Biochemist: The target is an alkaline shock protein-related protein from Deinococcus: MATPEVDISKSVLLDIAATTLEGIEGTEIAAAPLKMGEVIRNQPGSRRPRALRVTREGQDVTVDLGLNVDYGRNLLAVSQQAQRAVRENIELMTGLKVRAVNVAVQGVCLPRGQAS

The starting antibody Fv, numbered sequentially along its heavy (HC) and light (LC) chains, is: VH: QITLKESGPTLVKPTQTLTLTCTFSGFSTKFGAVNISWIRQPPGKALEWLALIQKEDLKHNNPSLKSRLTVTKDTSKNQVVLTMTNMDPVDTATYYCARSKFRPYFDYWGQGTLVTVSS VL: DIQMTQSPSSLSTSVGDRVTITCRASQGISTNLAWYQQKPGKAPKLLIYEASRLASGVASRFSGSGSGTDFTFTISSLQPEDVATYFCQQRRSFPLTFGQGTKLEIK

Predicted structure:
């Protein structure tokens, strides 16, 4: 008995990745870096895009993400946790193969609850 | 407080189409990978997973039920609807809707609704 | 499809006893397994996820272990309120599948 196929959009892949990362303590998705020569334009309701990008070639998916990590965390361990979690959830939910989850630590921030 | 509740007919005749609605509150399915599943349990028998929906382009149906199942989501109403065609007495069961986060472990369940299929 | 087989099908034991229930997957599922408790007339309740992690608000007498194909659920000291049917569930692949259940009773 054949399993029905589902055509998976990039927005679904982005949502799976973003929700997965919300479940990892001590991290947040960083803002996308500005390109060379780009001017910051502040408008009501405007936001910088997240440092989260999905590239799909056929049945293969590549995820590129930038993280801000709480001060004092092991950056390698947190990055590896993010990689495993994102790969596992995308592969389960979509059946696509994740070729890579590329993580860049873009910033280090104060732990939650220290913002005053 | 997170809640889910199943609603729909409790008695259906063979060959008819069952439509069940899951109404939920206390969480959003607009953003993120929150899944709603339908799961049934025939009296005295094991649970059987029927379908899962995260978004309209991310759905999974149990292949043992083929094209009998349709699941849709109305995020504005906090509702997920299951439609199951060509009902048969063997489909008599308690039908549950259940939530999971990004991994399909069902952390919140509705109370269930017993659907009886008989002439 | 991944079949989940539980053992024993029923178990009768005394308050305070250690209870062990096993679940076997027909193929490797890593740690992608949950345990549920279901009392008569009620919906299941999640107890354990990822084979060994305790769900929020669940008593510490409940535990799980295992990986691959063989999994164990344990109640360290049985309490009267633990009378229920217990189910394992895999989430390695679709369709999601449940064990047939283990009915736990007190002598």
């Amino acid at each position: 008995m054949a399993t029905p196929e589902v055509d998976i959009s990039k927005s679904v892949l982005l949502d799976i990745a973003a929700t997965t990362l919300e479940g990892i303590e001590g991290t947040e998705i960083a803002a996308a870096p500005l390109k060379m020569g780009e001017v910051i334009r502040n408008q009501p309701g405007s936001r910088r895009p997240r440092a989260l990008r999905v590239t799909r070639e056929g049945q293969d998916v590549t995820v590129d993400l930038g993280l801000n990590v709480d001060y004092g965390r092991n950056l390698l361990a947190v990055s590896q946790q993010a990689q495993r979690a994102v790969r596992e959830n995308i592969e389960l939910m979509t059946g696509l193969k994740v070729r890579a989850v590329n993580v860049a630590v873009q910033g280090v921030c104060l732990p939650r609850g220290q913002a005053s | 407080q997170i809640t889910l509740k199943e609603s729909g007919p409790t008695l259906v005749k063979p060959t008819q189409t069952l439509t069940l609605t899951c109404t939920f509150s206390g969480f959003s399915t607009k953003f993120g990978a929150v899944n709603i599943s339908w799961i049934r349990q025939p009296p005295g028998k094991a649970l059987e997973w029927l379908a899962l929906i995260q978004k309209e382009d991310l759905k999974h149906n149990n292949p043992s039920l083929k094209s009998r199942l349709t699941v849709t989501k109305d995020t504005s109403k906090n509702q997920v609807v299951l439609t199951m065609t060509n009902m048969d007495p063997v489909d008599t069961a308690t039908y549950y809707c259940a939530r999971s986060k990004f991994r399909p472990y069902f952390d919140y369940w509705g109370q269930g609704t017993l659907v009886t299929v008989s002439s | 499809d991944i079949q989940m087989t539980q053992s024993p099908s029923s178990l009768s034991t005394s308050v305070g006893d250690r209870v062990t229930i096993t679940c076997r997957a027909s193929q490797g599922i890593s740690t992608n397994l949950a345990w549920y408790q279901q009392k008569p007339g009620k919906a299941p309740k999640l107890l354990i996820y990822e084979a060994s992690r305790l769900a929020s608000g669940v008593a510490s007498r409940f535990s799980g272990s295992g990986s691959g194909t063989d999994f164990t659920f344990t109640i360290s000291s049985l309490q009267p309120e633990d009378v229920a049917t217990y189910f394992c569930q895999q989430r390695r692949s679709f369709p999601l599948t449940f064990g047939q259940g283990t009915k736990l009773e007190i002598k």

Structural biologist: All structures and binding outcomes here are computed, not measured.

Biochemist: HC H60 hydrogen-bonds to the backbone of target M93. If we make HC H60V, do we lose affinity?

Structural biologist: Yes, predicted affinity falls sharply, and the mutant has no reliable binding pose. Valine's side chain cannot make that hydrogen bond, which may contribute.

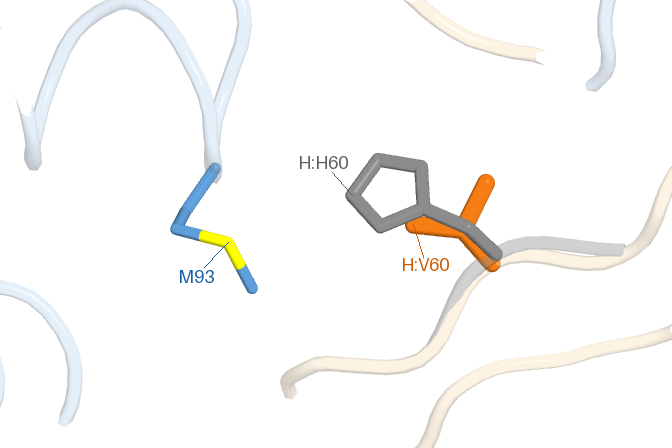
HC H60V laid onto the earlier pose beside target M93, with the old side chain gray, the new one orange and the target blue. Throughout, dashed lines are the polar contacts of just the one model drawn; the discussion ignores those that don't recur across predictions.

Biochemist: LC R91 only grazes target E88 and L92. Could you check whether LC R91Y gives the target a stronger partner?

Structural biologist: Yes, a stronger predicted partner, so we keep it. The tyrosine just brushes target L92, while HC R103 gains a hydrogen bond to target N89. The benefit may be indirect, through positioning of the neighboring heavy-chain loop.

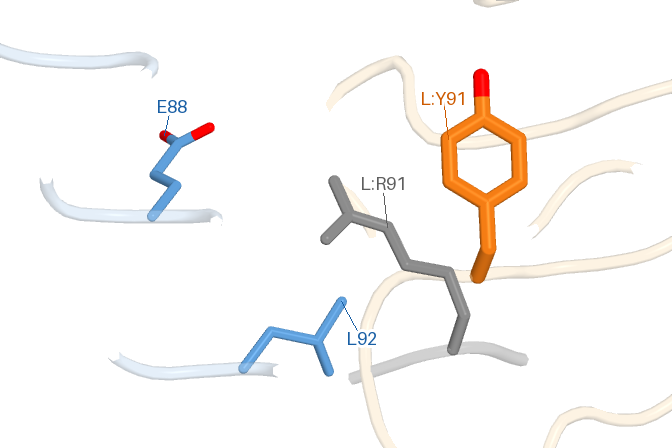
LC R91Y with target E88 and L92.

Biochemist: HC Q54, in CDR-H2, lightly touches target V12, D15, I16 and M93. Which way does binding move with HC Q54Y?

Structural biologist: Upward: modelled binding improves, and the substitution carries forward. The tyrosine hydrogen-bonds to target D15, probably helped by its longer reach. HC F102 trades packing on target T20 for I16 and M93, although HC R103 loses its bond to target N89.

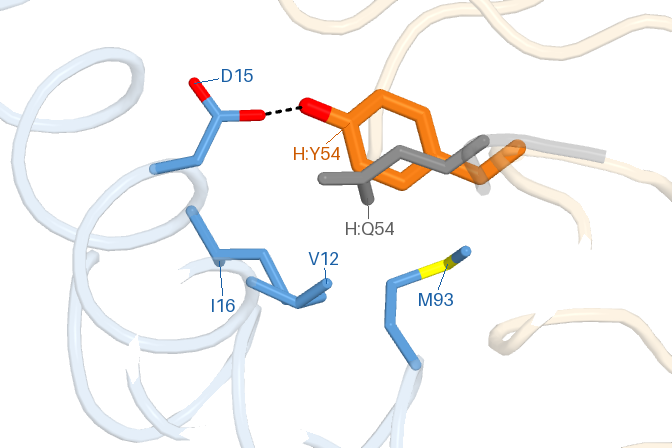
HC Q54Y with target V12, D15, I16 and M93.

Biochemist: With HC Y54 now bonded to target D15, could you tell me whether HC Y54N improves affinity?

Structural biologist: No, predicted affinity drops steeply, so tyrosine stays. Asparagine makes no consistent target contact. As with glutamine, an amide seems unable to match the ring's reach and surface.

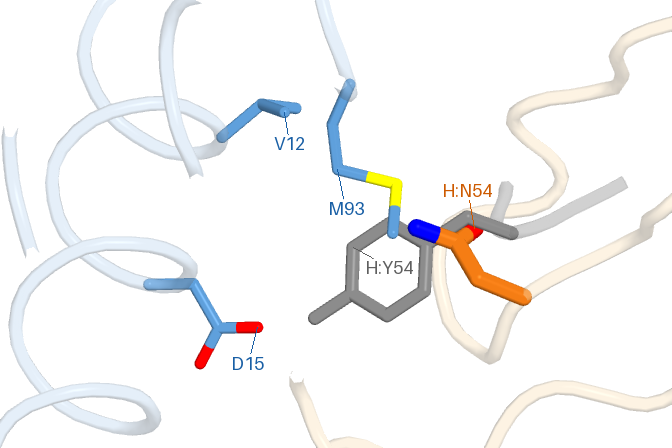
HC Y54N with target V12, D15 and M93.

Biochemist: LC S93, in CDR-L3, skims target L92. If we swap in LC S93E, does the binder hold on any differently?

Structural biologist: Not really; the predicted hold is about the same, and we retain serine. Glutamate also just skims target L92, apparently finding no partner for its charge.

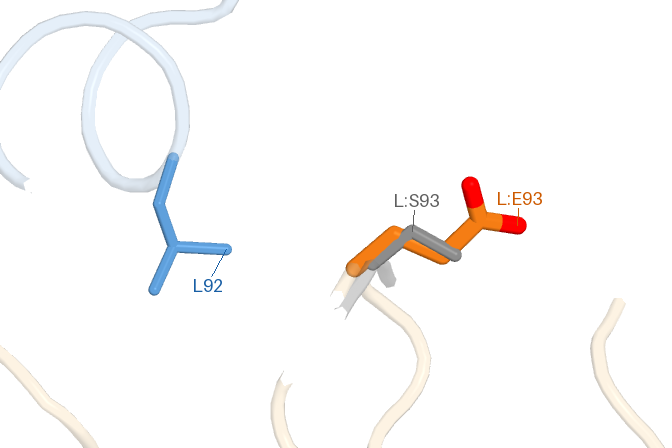
LC S93E with target L92.

Biochemist: HC P104, in CDR-H3, rests against target L92. If we make HC P104F, do we lose affinity?

Structural biologist: Yes, computed affinity falls a long way. Yet phenylalanine packs against target L92 and M93, and HC L52 and HC H60 gain packing on that methionine, so the contacts don't explain the loss. Perhaps the loop needs proline's rigidity or compactness.

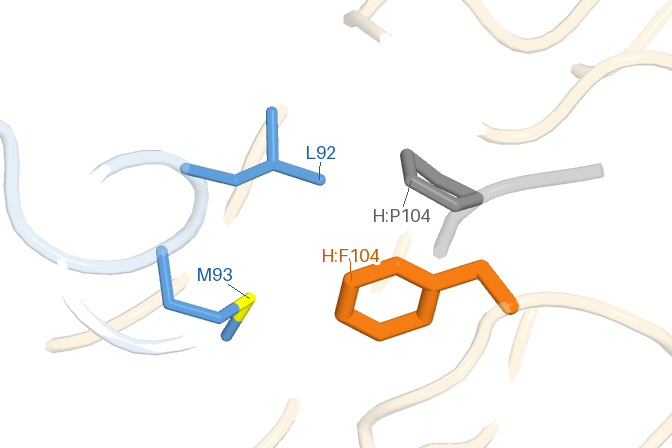
HC P104F with target L92 and M93.

Biochemist: HC L58 lies against target M93 and T94. Does HC L58D make a stronger partner than the best design so far?

Structural biologist: No, a much weaker one is predicted, with no dependable pose. Putting a carboxylate against this largely nonpolar patch probably costs both packing and hydration.

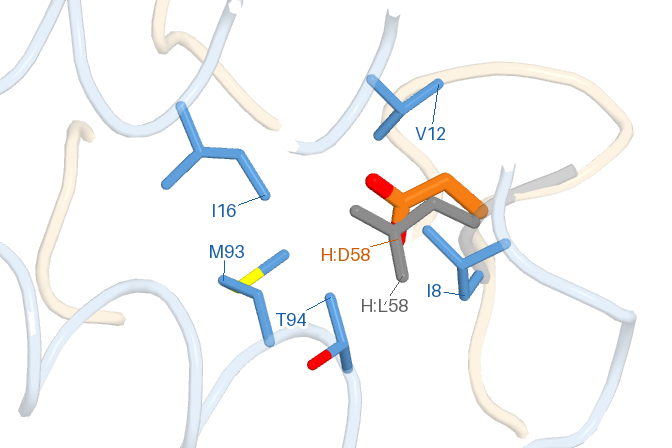
HC L58D laid onto the earlier pose, with target I8, V12, I16, M93 and T94.

Biochemist: HC K59 has no lasting contact with the target. In which direction does HC K59Y move binding?

Structural biologist: Neither way appreciably, in the prediction, so lysine remains. Tyrosine makes no lasting contact either, suggesting that this side chain contributes little despite sitting between two sensitive positions.

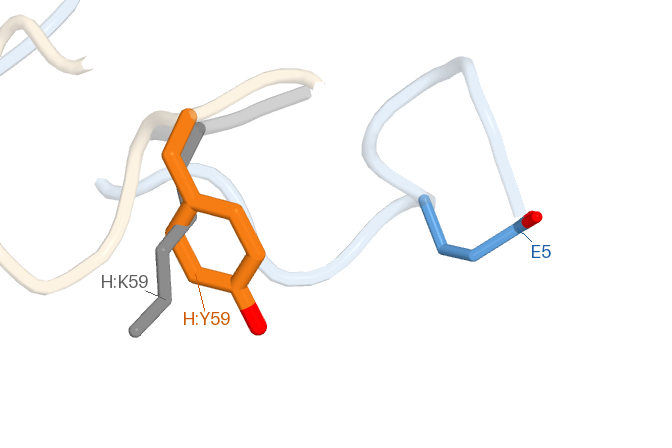
HC K59Y with target E5.

Biochemist: HC H60 still bonds to the backbone of target M93. Could you tell me whether HC H60F improves affinity?

Structural biologist: No, expected affinity drops heavily, and no trustworthy pose emerges. Phenylalanine is larger and lacks histidine's ring nitrogens, so an aromatic ring alone appears insufficient.

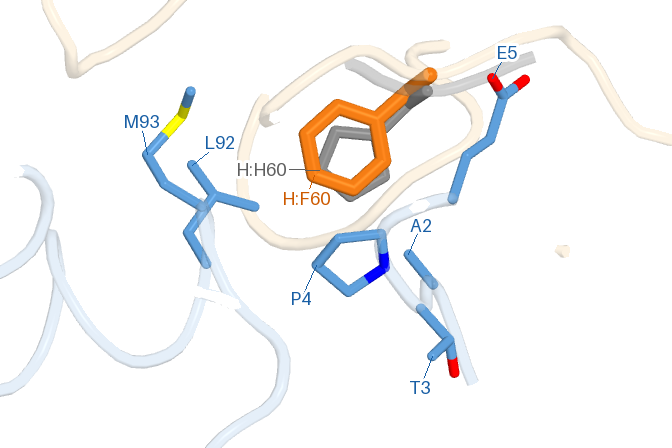
HC H60F with target A2, T3, P4, E5, L92 and M93.

Biochemist: LC F94 sits against target L92 and M93. If we swap in LC F94Y, does the hold change?

Structural biologist: Not really; modelled binding is much as before, and phenylalanine stays. The tyrosine hydrogen-bonds to the backbone of target L92. HC N35 gains packing on target M93, and HC Y54 on target V12 and M93, but HC P104 loses its packing on target L92. These changes may cancel out.

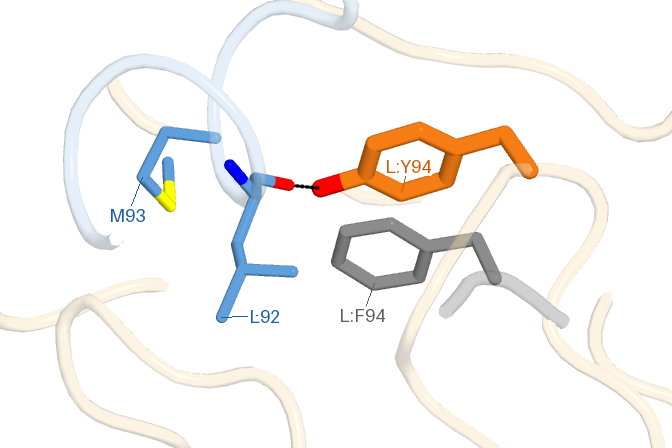
LC F94Y with target L92 and M93.

Biochemist: LC S93 makes only glancing contact with target L92. Do we lose affinity with LC S93I?

Structural biologist: Yes, predicted affinity falls. Isoleucine has no persistent target contact, though losing so faint a touch hardly explains the result. Since glutamate is tolerated, this position may prefer polar side chains or dislike branching near the backbone.

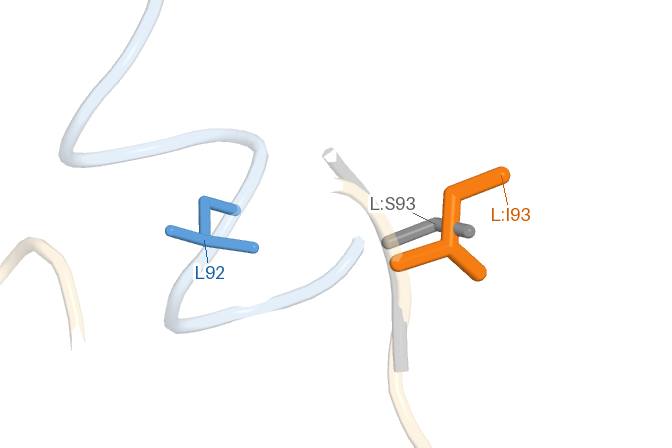
LC S93I with target L92.

Biochemist: HC R103 now hydrogen-bonds to the backbone of target E88. Could you check whether HC R103N gives a stronger partner than the best design so far?

Structural biologist: Yes, a stronger one is predicted, and we carry it forward. Asparagine only brushes target N89, but CDR-H2 gains contacts: HC L52 packs against target M93, HC Y54 packs against target D15, and HC D57 bonds to the backbone of target S9. The smaller side chain may let that loop settle closer.

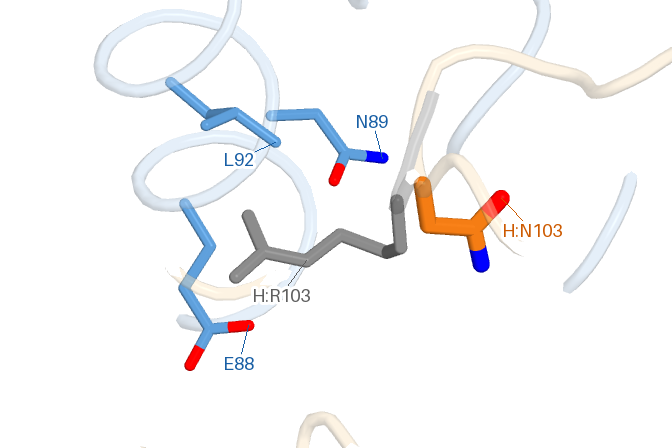
HC R103N with target E88, N89 and L92.

Biochemist: HC H60 keeps its bond to the backbone of target M93 in this design. Which way does binding go for the HC H60W mutant?

Structural biologist: Downward: computed binding deteriorates greatly. Tryptophan retains the bond and packs against target M93, but the pose shifts. HC Y54 loses its bond and packing with target D15, HC L52 loses packing on target M93, and HC D57 comes near the like-charged target D15. New packing of HC Y54 on target M93 and a hydrogen bond from HC K55 to target T19 don't compensate. The site seems to need histidine's size as well as its hydrogen bonding.

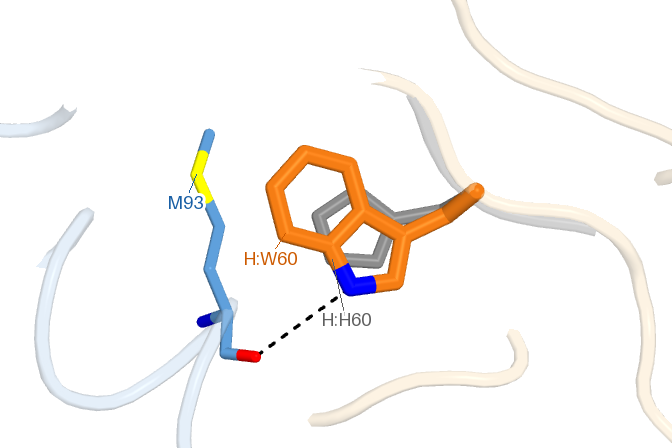
HC H60W with target M93, the old binder laid onto the new pose.

Biochemist: HC D57 hydrogen-bonds to both the backbone and side chain of target S9. With HC D57S, does the binder hold on differently?

Structural biologist: Yes, it is predicted to lose much of its hold. Serine merely grazes target V6, I8 and V12. Packing also disappears between HC L52 and target M93, HC K101 and target T19, and HC F102 and target D15. The aspartate's bonds probably anchor the wider interface.

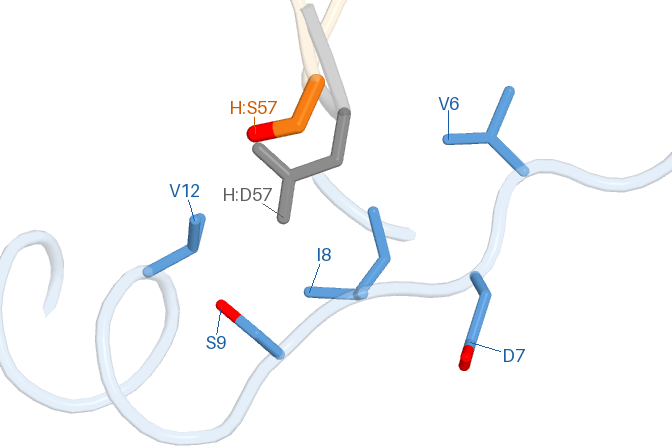
HC D57S with target V6, D7, I8, S9 and V12.

Biochemist: HC L58 now nestles against target V12 and M93. If we make HC L58I, do we lose affinity?

Structural biologist: Yes, predicted affinity falls sharply, so leucine stays. Isoleucine touches the same residues, but HC D57 loses its backbone bond to target S9 while gaining packing on target V12. HC L52 and HC Y54 lose packing on target M93 and D15, respectively. Branching nearer the backbone may distort CDR-H2. Taken with the aspartate mutant, this suggests that both shape and hydrophobicity matter.

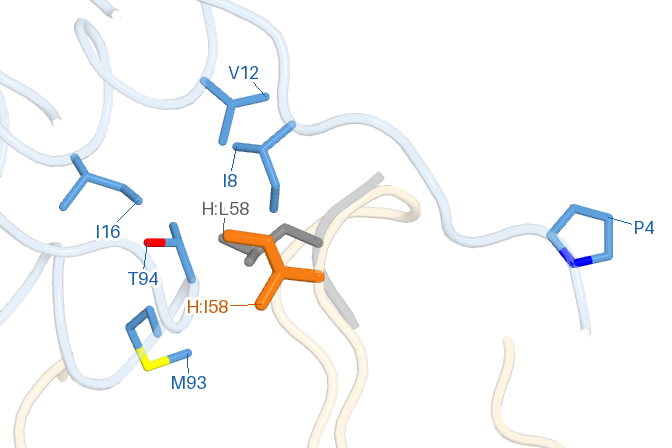
HC L58I with target P4, I8, V12, I16, M93 and T94.

Biochemist: Which design is best overall?

Structural biologist: The one combining LC R91Y, HC Q54Y and HC R103N, predicted to bind far better than the start: VH: QITLKESGPTLVKPTQTLTLTCTFSGFSTKFGAVNISWIRQPPGKALEWLALIYKEDLKHNNPSLKSRLTVTKDTSKNQVVLTMTNMDPVDTATYYCARSKFNPYFDYWGQGTLVTVSS VL: DIQMTQSPSSLSTSVGDRVTITCRASQGISTNLAWYQQKPGKAPKLLIYEASRLASGVASRFSGSGSGTDFTFTISSLQPEDVATYFCQQYRSFPLTFGQGTKLEIK

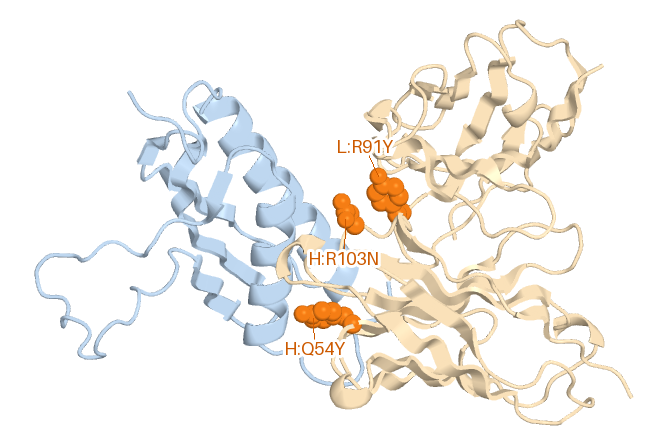
The whole final complex, with the target pale blue, the binder pale orange and side chains that differ from the start as orange spheres.

Biochemist: What does this target want from a binder?

Structural biologist: The predictions favor nonpolar cover for target V12, I16, L92 and M93, supplied by HC L52, HC L58, HC F102, HC P104 and LC F94. Around it they favor well-placed hydrogen bonds: HC Y54 to target D15, HC D57 to target S9, and HC H60 to the backbone of target M93. Modelled salt bridges join HC K55 to target D15 and LC R92 to target E88, though no mutant tests them.

At the lightly contacting LC 91 and HC 103, they prefer tyrosine and asparagine, respectively, to arginine. HC 59 and LC 94 tolerate tyrosine, and LC 93 accepts glutamate but not isoleucine. They argue against shortening HC Y54 or HC D57, or replacing HC L58, HC H60 or HC P104, where fit appears to matter more than added bulk.